Scientist: Let's begin with an aspartate on a strand of YgiN, the quinol monooxygenase from Rhodobacterales. In the modelled complex, a lysine of our nanobody forms a salt bridge with it. What surrounds that pair? Here are the two sequences.

Target, YgiN: MSAVQLTGRMTAPPERCDEVRAAMDEHIRLTRAEAGCLFFELRETEDGVFEVSELFQSRAAFDAHQTRTRASAWFRITGDLPRDYDVADL

Starting nanobody: QVQLVESGGGSVQAGGSLRLSCAASGSPLSDYTVGWFRQAPGKEREGVAALDAVMRLKYYANSVKGRFTVSLDNAKNTVYLQMNSLKPEDTALYYCAATREYTYEPLEEENYDYWGQGTQVTVSA

Computed backbone of the complex, before any changes:
Amino acid sequence: MSAVQLTGRMTAPPERCDEVRAAMDEHIRLTRAEAGCLFFELRETEDGVFEVSELFQSRAAFDAHQTRTRASAWFRITGDLPRDYDVADL
Amino acid sequence: QVQLVESGGGSVQAGGSLRLSCAASGSPLSDYTVGWFRQAPGKEREGVAALDAVMRLKYYANSVKGRFTVSLDNAKNTVYLQMNSLKPEDTALYYCAATREYTYEPLEEENYDYWGQGTQVTVSA
């Protein structure tokens, strides 16, 4: 059973940044509470640049996270923003 | 229904680069997971890279990680496979494939519904 890592970044234009910032804390809280979430960090590292790093215990845990995220308020707010995420088995 | 056409294959020396294109018609690829597969002579077809265009997740086979990059141009409805630092063992017929469903195993060919005809890549020593 391999852990699954996701790393990457999302960017938002200035007019979208406040709504992204307002949604971050709930997304972080919900993700960290998911079964199998070993690590989750989401940070604005530059204005409009949001970097993510995730580690899930298993592929099943990662897939459950993706399913919840697709249905979330976070995805409704951010789903149309440019992003670039890499997924790797560890 | 989506129709896929690969292009950009050719011959290159080891260490070189090529960019493959997978142009789609019939549906926007932004609703799909798109995979790149390859089949070398005498070998089974294998997954190389995939892009879940909805969730923006990218997957790579270990043999190509760090050398190949998958990307989507929504305006052209085209997925690209940028292949750098090519090796003779990358010689194969390359296919793109697409499915509308989220797939838990994006490098496994049985999860894909629509397939292109393939484009040949040949890498000389």

Colleague: The aspartate is the target's Asp84, and its partner is the nanobody's Lys58, in CDR2. Lys58 also pairs through its backbone with the target's Tyr85 and Val87, so CDR2 runs along that strand. Next to it, Arg56 lies against Arg83 and shares backbone hydrogen bonds with Tyr85, Leu57 sits among Phe62, Gln66, Tyr85 and Val87, and Tyr59 touches Val87. Met55 reaches the helical side, at Thr69, Arg70 and Phe75. From CDR3, Tyr102 hydrogen-bonds to Asp63 and also touches Gln66 and Arg70, while Tyr104 rests on Asp63. Numbers simply count along each chain, so they are not a standard antibody scheme.

Scientist: How are better and worse decided?

Colleague: By computation alone: a model predicts each structure, and its score for the interface, not a laboratory assay, sets the ranking. Whether any of these designs really binds is unknown.

Scientist: The first round is in CDR3, Tyr104 to Met. What happens?

Colleague: It ranks worse, so Tyr104 stays. The tyrosine lies against the target's Asp63, and the model can't settle where the methionine goes. A plausible reason is the lost aromatic ring, since methionine offers only a flexible, nonpolar chain beside a charged residue.

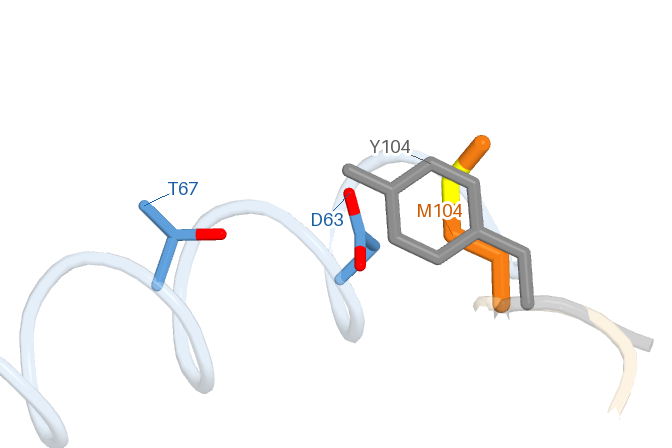
Tyr104 to Met in close-up, with the old side chain in gray, the new one in orange, and the target's Asp63 and Thr67 in blue. Here and below, any dashes link polar atoms that lie close in one sampled model; the text goes by what most predictions agree on, which may be fewer bonds.

Scientist: Now CDR2, with Met55 to Glu. How does a charge fare there?

Colleague: Predicted affinity is much lower, and the working design is unchanged. Met55 nestles against the target's Thr69, Arg70 and Phe75, whereas the glutamate has no reliably modelled position. Arg70 might have welcomed a negative charge, but the result suggests that a nonpolar side chain matters more here, probably because of Phe75.

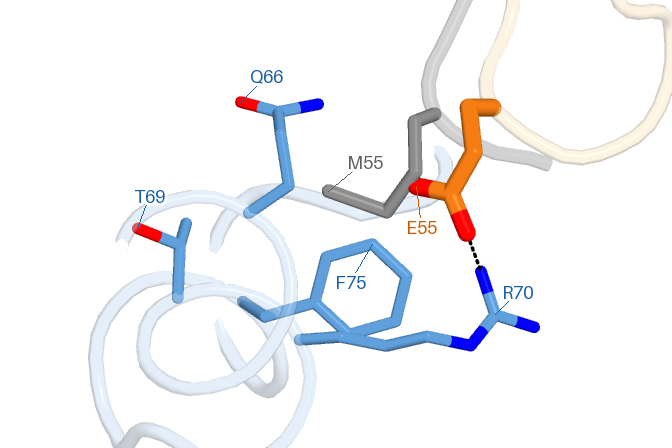
Met55 to Glu in close-up, with the target's Gln66, Thr69, Arg70 and Phe75.

Scientist: And at the same position, Met55 to Thr, which is small and uncharged?

Colleague: This too is predicted to weaken binding by a wide margin, so Met55 remains. The threonine's placement is uncertain, so its contacts can't be read. Being shorter and more polar, it probably can't cover the surface that methionine covers between Thr69, Arg70 and Phe75.

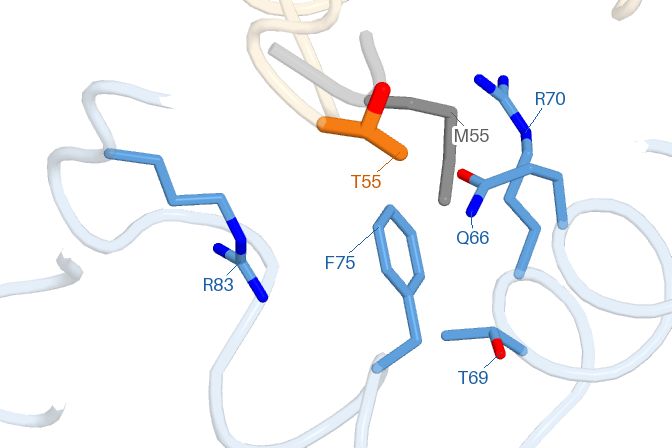
Met55 to Thr in close-up, with the target's Gln66, Thr69, Arg70, Phe75 and Arg83.

Scientist: The next round carries two neighboring CDR2 mutations, Arg56 to Tyr and Leu57 to Pro. Do they help?

Colleague: No, the pair ranks far worse and neither is kept. Arg56 had been lying against the target's Arg83 and pairing with Tyr85 through the backbone, and Leu57 had been filling the space between Phe62, Gln66, Tyr85 and Val87. Neither replacement is placed with confidence. Proline is compact and rigid, so it may be a poor stand-in for leucine, but this round can't divide the blame.

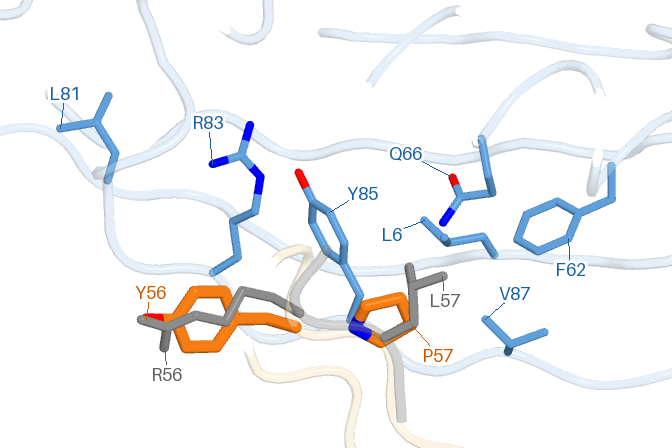
Arg56 to Tyr and Leu57 to Pro in close-up, with the target's Leu6, Phe62, Gln66, Leu81, Arg83, Tyr85 and Val87.

Scientist: Take Leu57 by itself, then, and change it to Phe. It stays nonpolar but gets bigger.

Colleague: The prediction drops sharply, and leucine stays. Leu57 touches Phe62, Gln66, Tyr85 and Val87 on the target, while the phenylalanine can't be positioned dependably. Since both side chains are nonpolar, size is the likelier problem: the site may have no room for a ring.

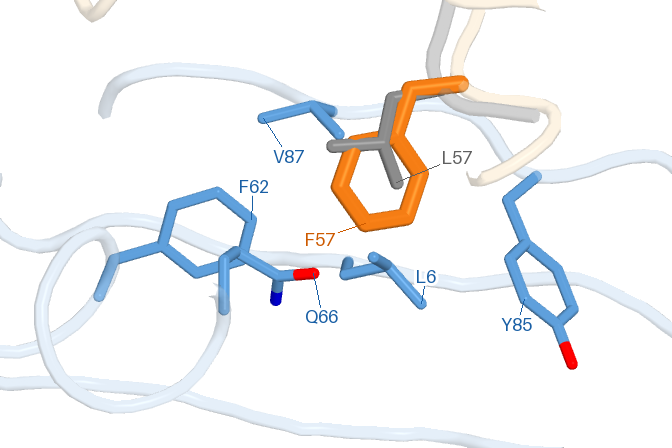
Leu57 to Phe in close-up, with the target's Leu6, Phe62, Gln66, Tyr85 and Val87.

Scientist: What about Leu57 to His together with Tyr102 to Phe in CDR3?

Colleague: Together they are predicted to weaken binding badly, so both original residues stay. Leu57 loses its well-defined place among Phe62, Gln66, Tyr85 and Val87. Tyr102 had a hydrogen bond to Asp63 and contacts with Gln66 and Arg70, and phenylalanine has no hydroxyl to make that bond. Either change could be costly, and the round doesn't separate them.

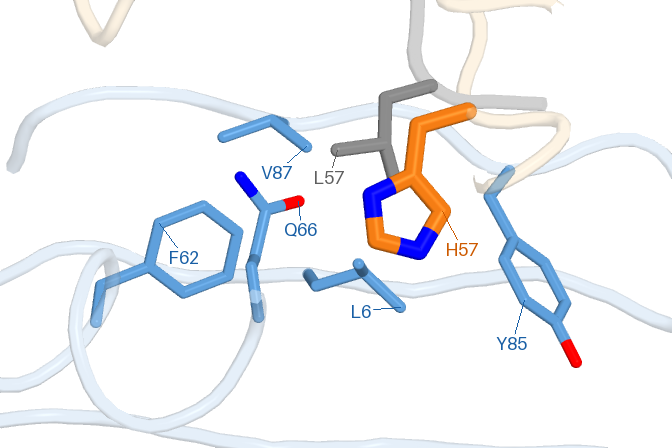
Leu57 to His in close-up, with the target's Leu6, Phe62, Gln66, Tyr85 and Val87.

Scientist: At the far end of that CDR2 stretch, what does Tyr59 to Arg do?

Colleague: It ranks far worse, and the working design keeps Tyr59. The tyrosine sits against the target's Val87, but the model gives no trustworthy position for the arginine. A long, charged chain is probably a weaker partner for valine than an aromatic ring.

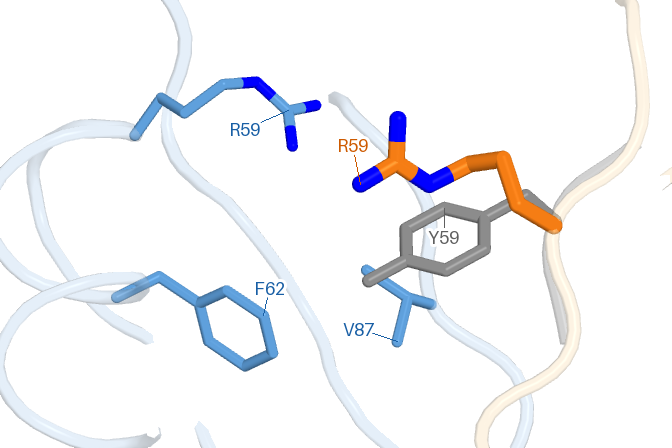
Tyr59 to Arg in close-up, with the target's Arg59, Phe62 and Val87.

Scientist: Another double: Arg56 to Asn in CDR2 and Tyr104 to Asn in CDR3. What is the verdict?

Colleague: Worse, though not among the steepest drops, and both are dropped. Arg56 had its contact with Arg83 and its backbone bonds to Tyr85, and Tyr104 had Asp63. Neither asparagine is modelled clearly. Asparagine is smaller than either residue it replaces, so lost contact surface may be the cause. Replacing Tyr104 with methionine was already unfavorable, but that doesn't show how much each asparagine contributes.

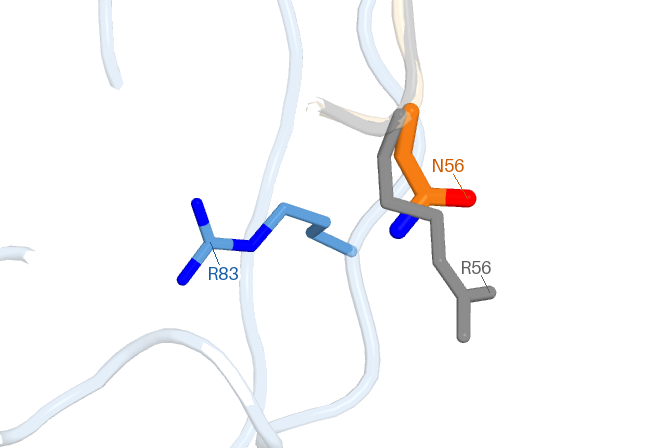
Arg56 to Asn in close-up, with the target's Arg83.

Scientist: Back to position 59, with Tyr59 to Ile. Would a purely nonpolar residue suit Val87?

Colleague: Apparently not, as predicted affinity is much lower and Tyr59 stays. Isoleucine should be compatible with valine, yet its position isn't resolved. Taken with the arginine result, this suggests that the aromatic ring itself is what counts, rather than nonpolar character alone.

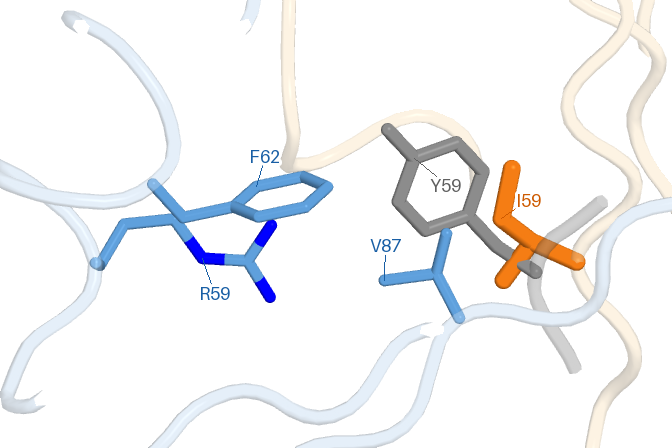
Tyr59 to Ile in close-up, with the target's Arg59, Phe62 and Val87.

Scientist: Now Arg56 to Glu, which reverses the charge facing Arg83.

Colleague: It makes essentially no difference to the ranking, so the working design keeps arginine. The glutamate is clearly placed: it still lies against the target's Arg83, its side chain gains a hydrogen bond to that residue's backbone, and the backbone pairing with Tyr85 survives. The new bond seems to bring no net gain, and the contacts don't say what offsets it.

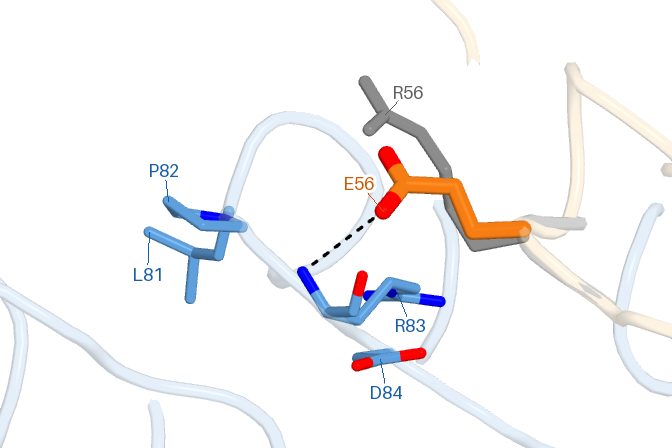
Arg56 to Glu in close-up, with the target's Leu81, Pro82, Arg83 and Asp84.

Scientist: Moving to CDR1, what does Thr33 to Ile do?

Colleague: It is predicted to weaken binding strongly, and Thr33 is retained. Yet the threonine has no steady contact with the target, and the isoleucine isn't confidently placed either. The contacts therefore don't explain the loss.

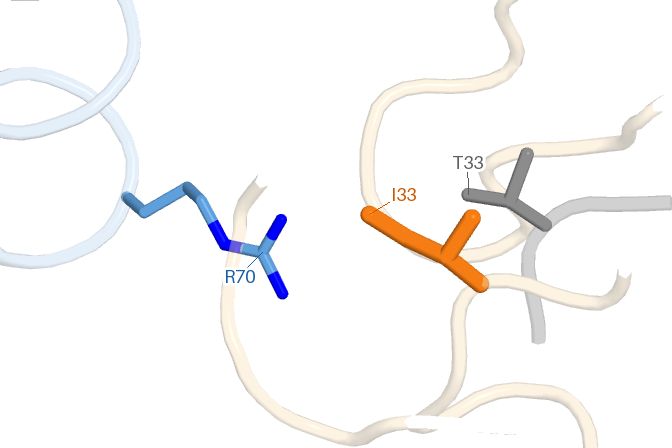
Thr33 to Ile in close-up, with the target's Arg70.

Scientist: Position 59 again: Tyr59 to Asp. The target has an arginine nearby, its own Arg59.

Colleague: The aspartate does form a salt bridge with that arginine, but the design still ranks worse, and Tyr59 stays. Contact with the target's Val87 also persists. The drop is smaller than with arginine or isoleucine. It seems the added charge pairing doesn't make up for the missing aromatic ring.

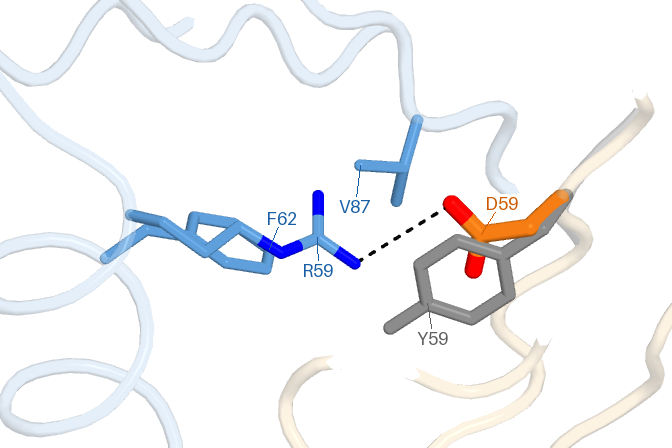
Tyr59 to Asp in close-up, with the target's Arg59, Phe62 and Val87.

Scientist: Here is a subtle one in CDR2: Asp52 to Glu. The charge is the same and the chain is slightly longer.

Colleague: This ranks far better, and Glu52 joins the working design. Asp52 had no steady contact with the target, whereas Glu52 forms a salt bridge with Arg70. The extra length probably lets the same negative charge reach that arginine. Met55 gives up its contact with Thr69, evidently at little cost.

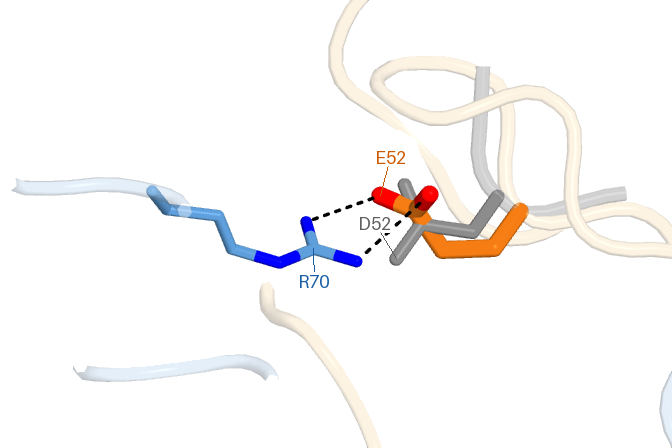
Asp52 to Glu in close-up, with the target's Arg70.

Scientist: With Glu52 in place, the next round combines Met55 to Gln and Tyr104 to Arg. Where does that land?

Colleague: Far below the working design, so neither is carried forward. Met55 now touches the target's Arg70, Phe75 and Arg83, and glutamine keeps only Phe75. Arg104 gains a salt bridge with Asp63 and still lies against it, but the backbone hydrogen bond from Tyr104 to the target's Arg59 is gone. Glutamine's polarity probably suits Phe75 less well, though the two mutations can't be judged separately.

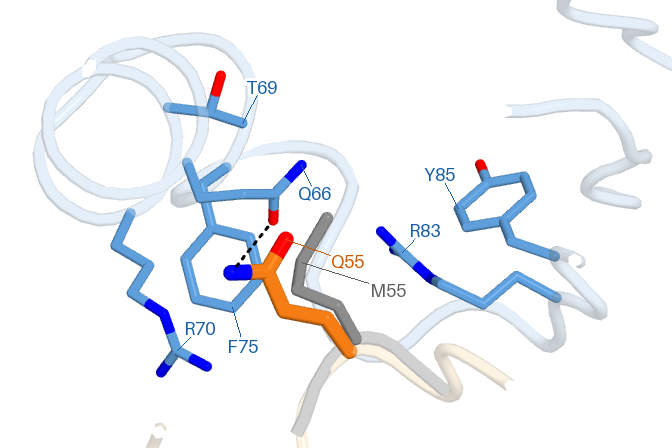
Met55 to Gln in close-up, with the target's Gln66, Thr69, Arg70, Phe75, Arg83 and Tyr85.

Scientist: Next, Tyr59 to Trp in CDR2 with Thr99 to Arg in CDR3. Do these add anything?

Colleague: Yes, the pair ranks better, and both enter the working design beside Glu52. Trp59 rests on the target's Val87, as the tyrosine did. Arg99, like the threonine before it, has no steady contact with the target. Elsewhere, Tyr102 now also touches Phe62. Tryptophan keeps an aromatic ring at position 59 and enlarges it, which may help, but Arg99 could share the credit.

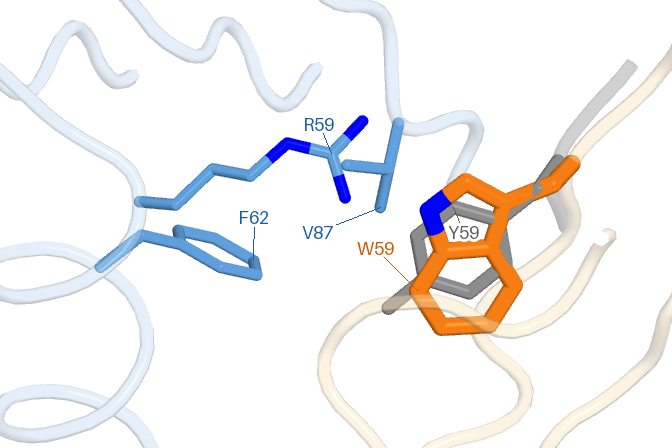
Tyr59 to Trp in close-up, with the target's Arg59, Phe62 and Val87.

Scientist: Finally for position 56, Arg56 to Tyr, this time without any change at Leu57.

Colleague: It is predicted to strengthen binding, and Tyr56 is carried forward. Arginine touched only Arg83, while tyrosine touches both Arg83 and Asp84 and keeps the backbone pairing with Tyr85. Its broad aromatic side chain probably covers more of the strand. The same mutation failed alongside Leu57 to Pro, which points suspicion at the proline, although the rest of the design differed then.

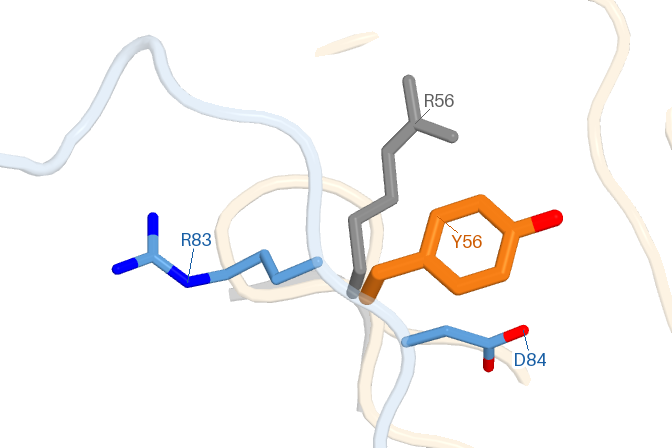
Arg56 to Tyr in close-up, with the target's Arg83 and Asp84.

Scientist: So which design comes out best overall?

Colleague: This one, with Glu52, Tyr56, Trp59 and Arg99. It ranks far better than the starting nanobody, and its interface is modelled with confidence.

Best design: QVQLVESGGGSVQAGGSLRLSCAASGSPLSDYTVGWFRQAPGKEREGVAALEAVMYLKWYANSVKGRFTVSLDNAKNTVYLQMNSLKPEDTALYYCAARREYTYEPLEEENYDYWGQGTQVTVSA

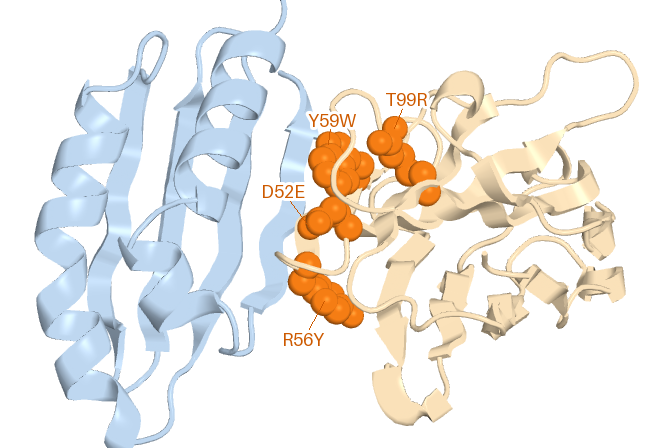
The whole final complex, with the target in pale blue, the nanobody in pale orange, and the side chains that differ from the start as orange spheres.

Scientist: What does this target want from a binder, then?

Colleague: The predictions favor a CDR2 that runs along the strand from Arg83 to Val87, with CDR3 covering the helix around Asp63. Position 52 wants a negative charge long enough to reach Arg70, so glutamate rather than aspartate. Position 55 wants methionine, long and nonpolar, near Phe75; glutamate and threonine each fail there, and glutamine fails in company. Position 56 tolerates arginine or glutamate but does better with tyrosine. Position 57 wants leucine: phenylalanine fails alone, while proline and histidine were tried only in losing pairs.

Lys58 was never varied, but its modelled salt bridges to Asp84 and Asp86 and its backbone pairing argue for leaving it alone. Position 59 wants an aromatic ring against Val87. Tryptophan looks promising, though it arrived with Arg99, whose own value is unclear.

In CDR3, keep Tyr104, and keep Tyr102 for its hydrogen bond to Asp63, though its loss was never tested alone. Leave Thr33 as it is, even without a contact to explain why. Above all, avoid trading a well-fitted side chain for a new charge pairing: the aspartate at 59 gained a salt bridge and still ranked worse, whereas Glu52 gained one where no steady contact existed to lose.